# Reading an antibody interface on HPr

The target is an HPr family phosphocarrier protein from Desulfosarcina: MSTRTITLQIVNALGLHARPAAQLAQLAGRAKGGVWIARGAEKINAGSLLDILTLGCMQGETITLSADDTADLDILEQMAGLVRSGFGEP

The starting binder is an antibody Fv: VH: EVKLVESGGGLVKPGGSLKLSCAASGFWDDNYLMSWVRQTPEKRLEWVVSIILDYELAYLDSVKGRFTVSRDNARNILYLQMTSLRSEDTAMYFCARRRVGLPRGEPLDLVWGAGTSVTVSS VL: DVLMTQTPLSLPVSLGDQASISCRSSQTLNESDASNLLDWFLQKPGQSPKLLIYKASNRASGVPDRFSGSGSGTDFTLKISRVEAEDLGVYYCFQLAQESHTFGGGTKLEIK

Predicted starting complex, target first:
């Protein structure tokens, strides 16, 4: 099974606060396998809203999205799209 | 200096309903995870449910379908609607507030209320 | 569901002693060794629980440095380097890493 990763920078001023975290968790919850967000050494289940919120990602920080199952690459790309767009926030 | 004040507890017969309230003082924003936690007469702590924004999280399996969490953000009030109450729901019910999803460097902040007592008995 | 087993159930100590409390989960608490979603709380008599440690090892604001947490995977420990009278109460571990969030059964710290 091939794992794909996407490395991104958080661009919105408030980072991964409640609304962005919820959007990511909803997408990741549709996945067939594990979908992950990593910041440095911390790696958490992206399907867990609480895990994302406890990660504490701020504007300017780098995160890595990954999926264990290639069936989930479309979900991973949708999550990346949200991050790149700053979740529609300044 | 945040205070959480629970109310609405009382004595109720099995099958009955109660609605608990938790009033929060001070400022809060959308990044507060609000929770109901209960302590049984045996002193076990059980996480009942949490809410952030309008997302309900992690209902205790034994209350799922019977309890509903909600919040009124304009008034900073957290609610727990309890229906089909059972004797095992007898507990002190605490409201808890946890700040999450903030810029790193802010202190983790978790505050509990003093609790409101619920007794389910014939 | 994840079971959290605390030992000992009761821990009598003298002032100034080191105390050690164990918490074991029935499952690994997260999908990665880098993140441990385990908290420690103290409930003093007649009070609500209060957060001491979060993410296994981070002290909450205002918690004295004599409190330390450690561990990962399934085995976690809370240590008090020099017990003071105000440390009396019941200590609970709590996990957030699974869909059903659970507390340990508690450890009563008693000062002789």
């Amino acid at each position: 099974m091939s794992t794909r990763t996407i490395t991104l920078q958080i661009v919105n001023a408030l980072g991964l606060h409640a609304r962005p975290a919820a959007q990511l968790a909803q997408l990741a919850g549709r996945a067939k396998g594990g979908v992950w967000i990593a910041r440095g050494a911390e790696k958490i289940n992206a399907g867990s809203l609480l895990d994302i919120l406890t990660l504490g990602c701020m504007q300017g920080e780098t995160i890595t999205l990954s999926a264990d199952d290639t069936a989930d690459l479309d979900i991973l790309e949708q999550m990346a799209g949200l991050v790149r767009s700053g979740f529609g926030e300044p | 200096e945040v205070k959480l004040v629970e109310s609405g507890g009382g004595l109720v017969k099995p099958g009955g309903s109660l609605k608990l309230s938790c009033a929060a003082s001070g400022f809060w924003d959308d990044n507060y995870l609000m929770s109901w936690v209960r302590q049984t007469p045996e002193k076990r702590l059980e996480w009942v449910v949490s809410i952030i924004l309008d997302y309900e999280l992690a209902y205790l399996d034994s209350v799922k379908g019977r309890f509903t969490v909600s919040r009124d953000n304009a008034r900073n009030i957290l609610y727990l609607q309890m229906t089909s109450l059972r004797s095992e729901d007898t507990a002190m019910y605490f409201c808890a507030r946890r700040r999450v999803g903030l810029p790193r460097g802010e202190p983790l902040d978790l505050v509990w209320g003093a609790g409101t007592s619920v007794t389910v008995s014939s | 569901d994840v079971l959290m087993t605390q030992t000992p159930l009761s821990l009598p100590v003298s002032l100034g002693d080191q105390a050690s409390i164990s918490c074991r989960s029935s499952q690994t608490l997260n999908e990665s060794d880098a993140s441990n979603l385990l908290d420690w709380f103290l409930q003093k008599p007649g009070q609500s629980p209060k957060l001491l440690i979060y993410k296994a090892s981070n002290r909450a604001s205002g918690v004295p440095d004599r409190f330390s947490g450690s561990g990962s995977g399934t085995d976690f420990t809370l240590k008090i380097s020099r017990v003071e009278a105000e440390d009396l109460g019941v200590y609970y571990c709590f996990q957030l890493a699974q869909e059903s969030h659970t507390f340990g059964g508690g450890t009563k710290l008693e000062i002789k």

Residues are numbered sequentially along each chain. Binder residues are marked heavy or light, and the rest are the target's. The site spans helical residues A18, R19, A22 and L49 to L55, loop residues such as L16, H17 and M58, and strand residues W36, R39 and E42 to I44. Every structure and binding effect here, however plausible, is a prediction rather than a measurement.

## 1. Light E31P

Light E31, in CDR-L1, rests against W36. What happens with proline there?

The score stays about level, so the starting design remains the working design. Proline makes no steady contact, while light L96 picks up L50 and light Q98 picks up S48. These gains may offset the loss.

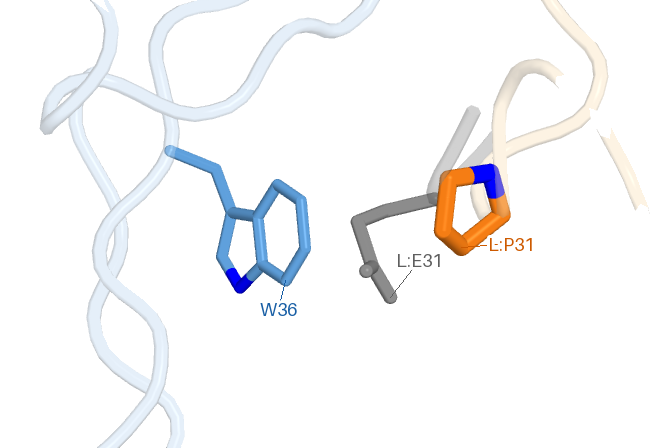
Light E31P near W36, with the old side chain gray, the new one orange and target residues blue. Here and below, any dashes link polar atoms that lie close in one sampled model; the text goes by what most predictions agree on, which may be fewer bonds.

## 2. Heavy R104T

In CDR-H3, heavy R104 forms a salt bridge with E61 but also lies against the like-charged R39. How does threonine compare?

The two are about even, and arginine stays. Threonine has no lasting contact, so perhaps an attraction and a repulsion disappear together.

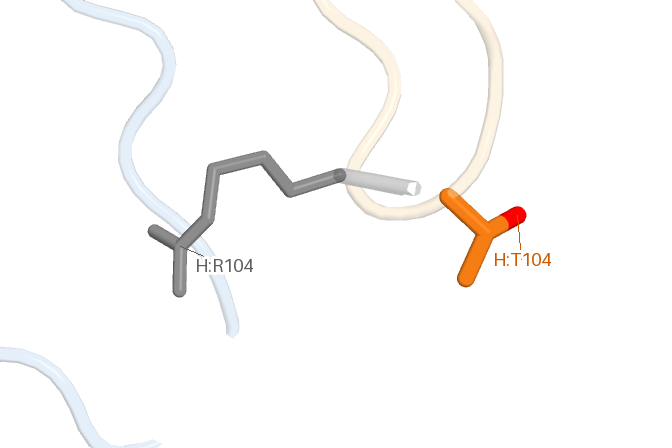
Heavy R104T, with the old binder laid onto the new pose and no target residue close enough to draw.

## 3. Heavy D30N + heavy L53N + light H101Y

Heavy D30 grazes A18, heavy L53 packs against A18 and R19, and light H101 grazes L50. What do these three substitutions do?

The mutant is inferior by the score and is dropped. Its pose is too uncertain to read contacts from, and no single substitution can be blamed.

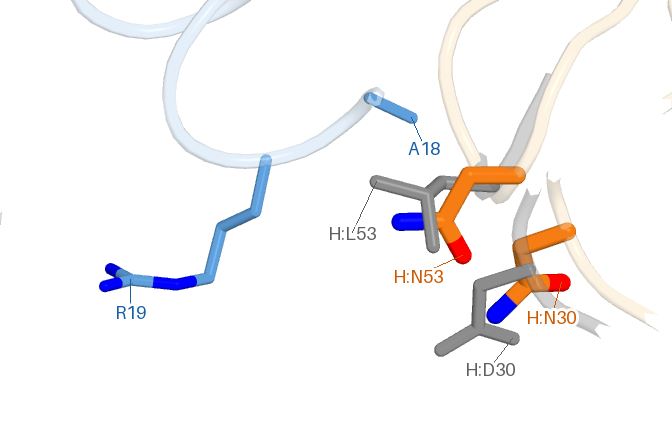
Heavy L53N and heavy D30N, shown with A18 and R19.

## 4. Heavy E56F + heavy G101F + light E31Y

Heavy E56 has no steady partner, heavy G101 brushes L16, H17 and L53, and light E31 meets W36. How do three aromatic rings fare?

Superior by the score, this becomes the working design. Heavy F101 lies against L16, H17, L53, G56 and M58, heavy F56 covers L49 and L50, and light Y31 keeps W36. Heavy V100 gains L50, although heavy I52, Y55 and R104 lose packing on A18, L49 and R39, respectively. Burying more nonpolar surface probably helps, but the credit belongs to the set.

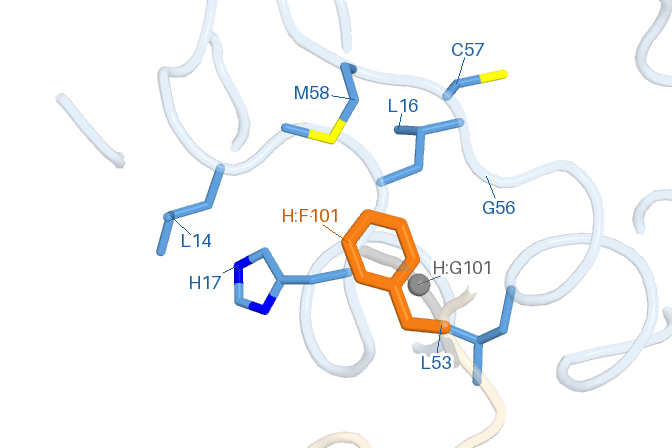
Heavy G101F with L14, L16, H17, L53, G56, C57 and M58.

## 5. Heavy L33R

Heavy L33, in CDR-H1, packs against L50. What if it becomes arginine?

By the score the result is far inferior, and leucine stays. Arginine hardly reaches L50, heavy V100 loses L50, and light L37 loses T54. A long, charged side chain seems to unsettle this hydrophobic cluster.

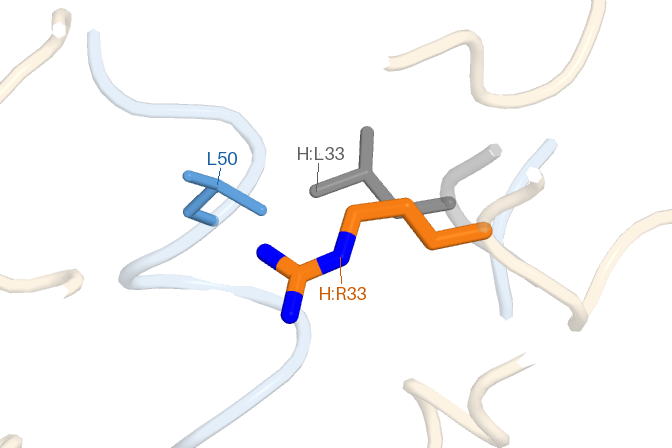
Heavy L33R beside L50.

## 6. Heavy L33G

And what if the same leucine on L50 gives way to glycine?

This mutant is also inferior, by a smaller margin, and is discarded. Glycine makes no steady contact. Together, the two mutants suggest that leucine's packing is useful in itself and that arginine adds a further penalty.

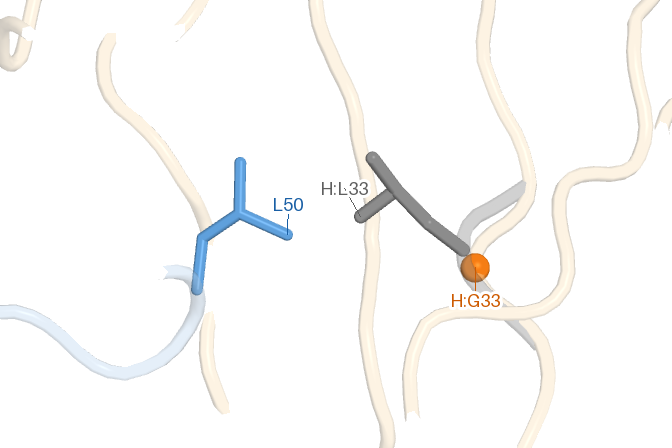
Heavy L33G beside L50.

## 7. Heavy N31L

Heavy N31 hydrogen-bonds to the backbone of A18. What does leucine, similar in size but nonpolar, do here?

It proves far inferior by the score, so asparagine remains. Leucine finds no stable contact, and light L37 loses T54. Beyond removing a hydrogen bond, a greasy side chain may fit poorly beside this polar backbone.

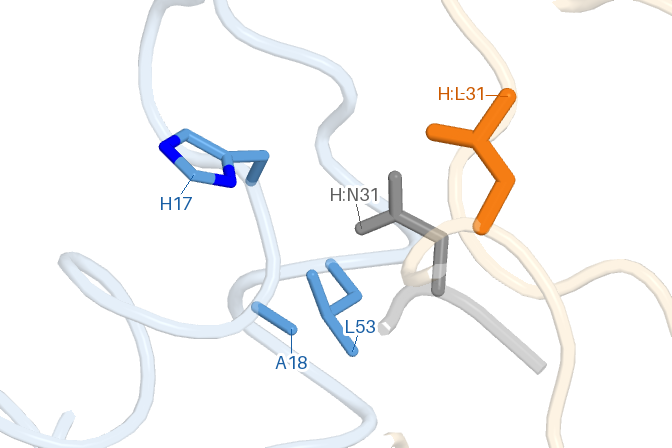
Heavy N31L with H17, A18 and L53.

## 8. Heavy I52L

Heavy I52, in CDR-H2, now only skims A18, L49 and L53. Does moving its branch point matter?

The leucine mutant is superior by the score and takes over as the working design. It skims the same residues, so the contacts do not explain the gain.

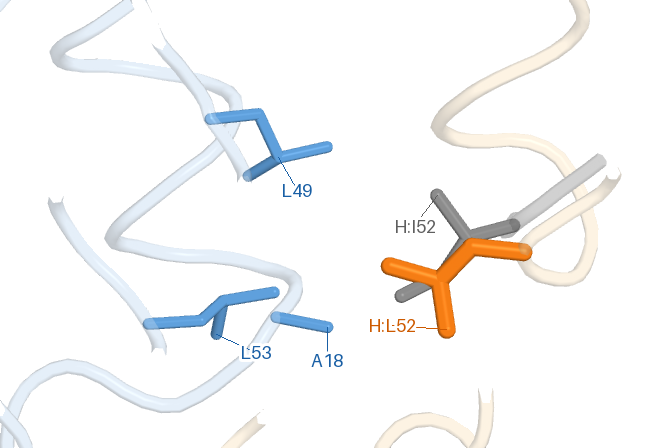
Heavy I52L with A18, L49 and L53.

## 9. Heavy W28F

Heavy W28, in CDR-H1, has no steady contact with the target. What comes of a smaller ring?

The score marks the mutant as inferior, and tryptophan is kept. Phenylalanine has no steady contact either, so the cause is unclear. Tryptophan may support the loop's shape.

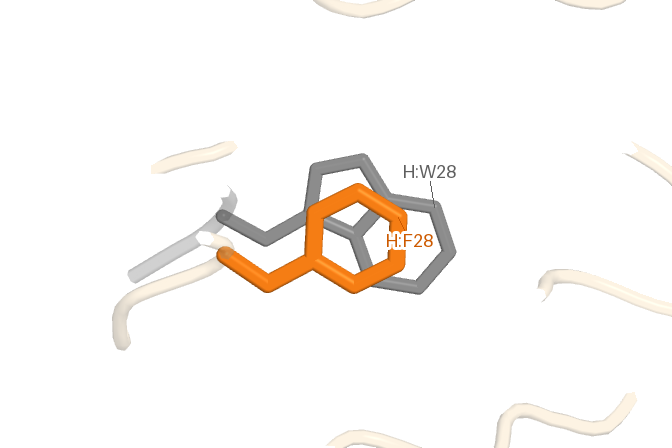
Heavy W28F, with no target residue near enough to draw.

## 10. Heavy L102I + light N30G + light Y31E

Heavy L102 packs against T54 and shares a backbone hydrogen bond with L53. Light N30 brushes I44, N45 and D51, and light Y31 meets W36. What follows from changing all three?

The score hardly moves, and the working design stands. Isoleucine only grazes L53, T54 and G56, glycine loses touch, and glutamate keeps W36. Heavy F56 also loses L49, and light L96 loses L50. These contacts appear dispensable here.

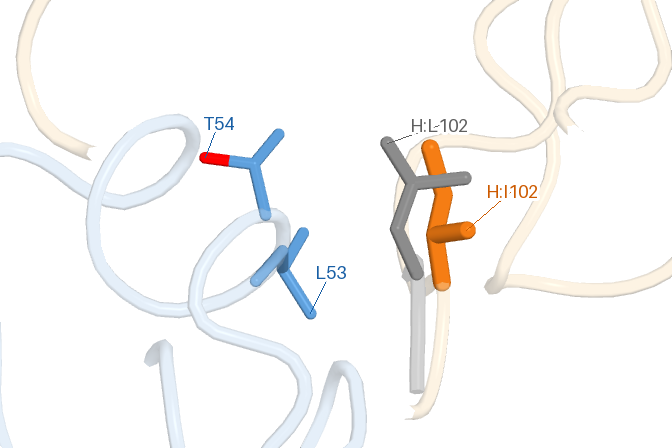
Heavy L102I with L53 and T54.

## 11. Heavy L53G + light Y31P + light A34S

By now heavy L53 has no steady contact, while light Y31 meets W36 and light A34 grazes K43. How do glycine, proline and serine do?

They are superior by the score, and all three enter the working design. Light S34 and light N30 now hydrogen-bond to the backbone of K43, light P31 packs against W36, and heavy G53 has no steady partner. Heavy L52 gains L49, heavy F56 shifts from L49 to L50, and light L96 leaves L50. Securing the strand's backbone is a plausible reason, though no substitution is isolated.

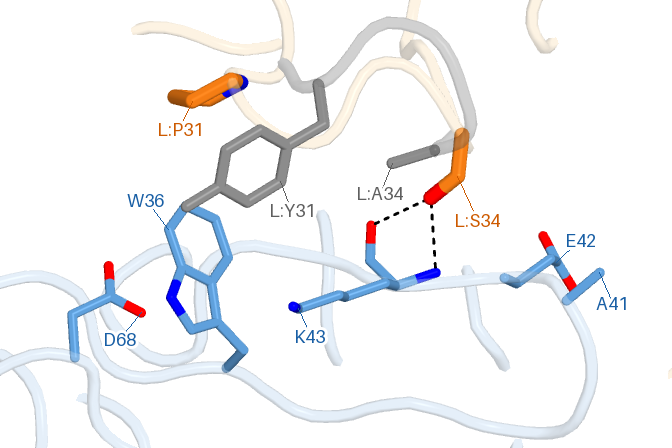
Light A34S and light Y31P with W36, A41, E42, K43 and D68.

## 12. Heavy V100Y

Heavy V100 packs against L50 and L53, and its backbone hydrogen-bonds to T54. What happens with tyrosine?

The mutant is far inferior by the score and is set aside. Tyrosine touches L50, L53 and T54, but the hydrogen bonds vanish. Heavy L33 loses L50, and heavy L102 loses both L53 and T54. The ring probably pushes CDR-H3 out of place.

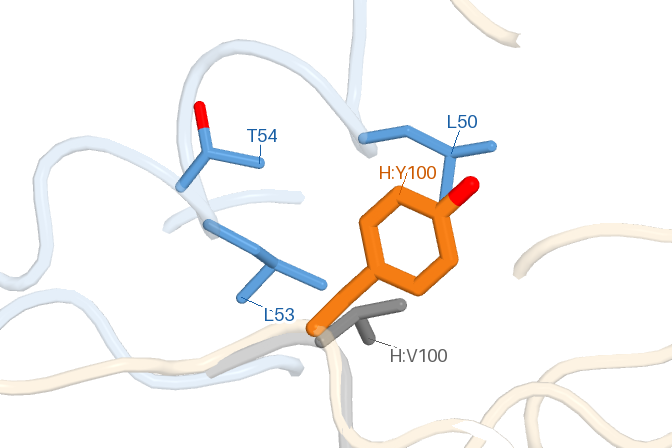
Heavy V100Y with L50, L53 and T54.

## 13. Heavy P103L + light S34A + light S35R

Heavy P103 packs against M58, light S34 bonds to the K43 backbone, and light S35 bonds to E42. Where do these substitutions lead?

They lead to a design far inferior by the score, and none is kept. Yet arginine forms a salt bridge with E42, hydrogen-bonds to K43, D51 and T54, and packs against I44, T54 and L55. Leucine keeps M58, but light positions 30 and 34 lose their bonds to K43. Those losses, a buried charge or a loop loosened without proline could each outweigh the new contacts.

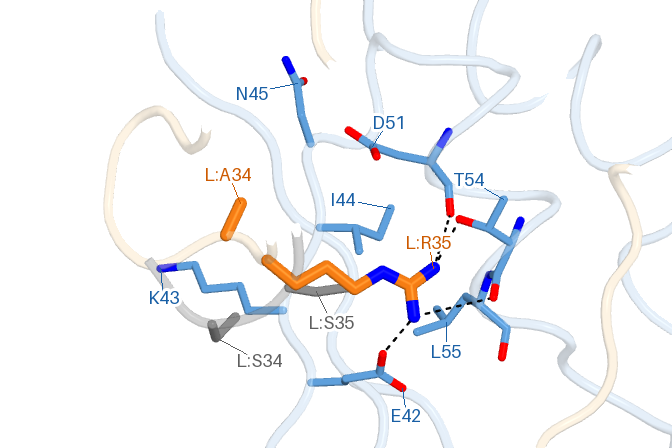
Light S35R and light S34A with E42, K43, I44, N45, D51, T54 and L55.

## 14. Heavy N31G + heavy L102K + light S32T

Heavy N31 bonds to A18, heavy L102 engages L53 and T54, and light S32 both packs against K43 and bonds to its backbone. What is the combined effect?

The score is essentially unchanged, as is the working design. Glycine loses A18, lysine merely brushes G56 and M58, and heavy V100 loses L50. Threonine keeps K43 and adds W36, possibly compensating. The A18 bond can thus be spared in this combination, hinting that leucine's trouble at heavy 31 lies partly in its fit.

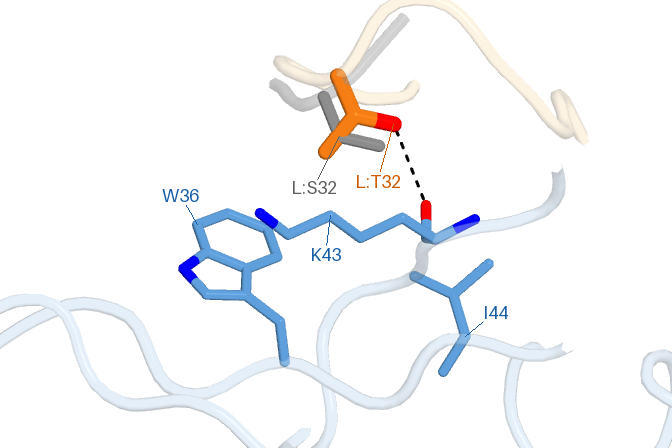
Light S32T with W36, K43 and I44.

## 15. Heavy F101K

Heavy F101 lies against L16, H17, L53, G56 and M58. What does lysine make of that spot?

Far inferior by the score, it is not adopted. Lysine keeps L16 and H17 and bonds to the L14 backbone, but gives up L53, G56 and M58. Heavy N31, V100 and L102 lose hydrogen bonds, while light N30 gains one to D51 and light D33 forms a salt bridge with K43. The new polar contacts apparently cannot replace the ring's broad packing.

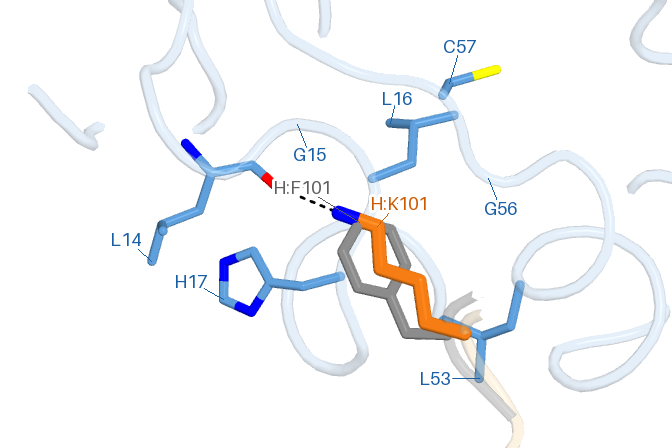
Heavy F101K with L14, G15, L16, H17, L53, G56 and C57.

## What this target wants

The best design comes from mutant 11: VH: EVKLVESGGGLVKPGGSLKLSCAASGFWDDNYLMSWVRQTPEKRLEWVVSILGDYFLAYLDSVKGRFTVSRDNARNILYLQMTSLRSEDTAMYFCARRRVFLPRGEPLDLVWGAGTSVTVSS VL: DVLMTQTPLSLPVSLGDQASISCRSSQTLNPSDSSNLLDWFLQKPGQSPKLLIYKASNRASGVPDRFSGSGSGTDFTLKISRVEAEDLGVYYCFQLAQESHTFGGGTKLEIK

It carries heavy I52L + L53G + E56F + G101F and light E31P + A34S. It is far superior to the start by the score, and its predicted interface is confident.

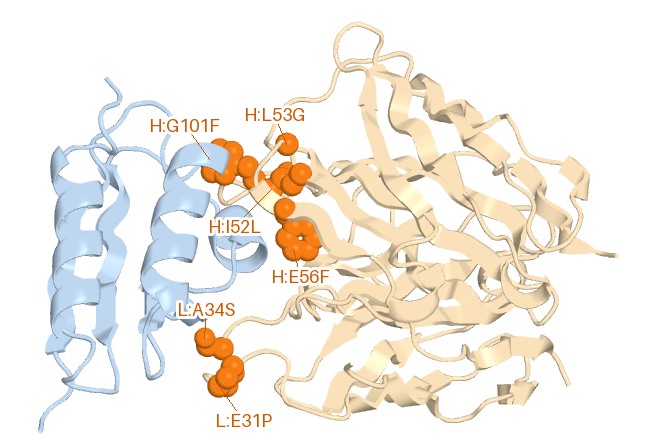
The final complex, with the target pale blue, the binder pale orange and side chains that differ from the start as orange spheres.

The predictions favor nonpolar cover over the target's L49, L50 and L53, supplied by leucines at heavy 33 and 52, phenylalanine at heavy 56 and a compact valine at heavy 100, whose backbone bonds to T54. They favor an aromatic ring at heavy 101, reaching from L16 and H17 to M58. Along the strand, they lean toward small polar residues in CDR-L1 that bond to E42 and the K43 backbone, though that evidence comes from combined substitutions.

Light 31 and heavy 102 and 104 look tolerant. For predicted binding, avoid positive charge at heavy 33 and 101, glycine at heavy 33, a bulky ring at heavy 100 and leucine at heavy 31, and keep heavy W28 even though it has no steady contact with the target.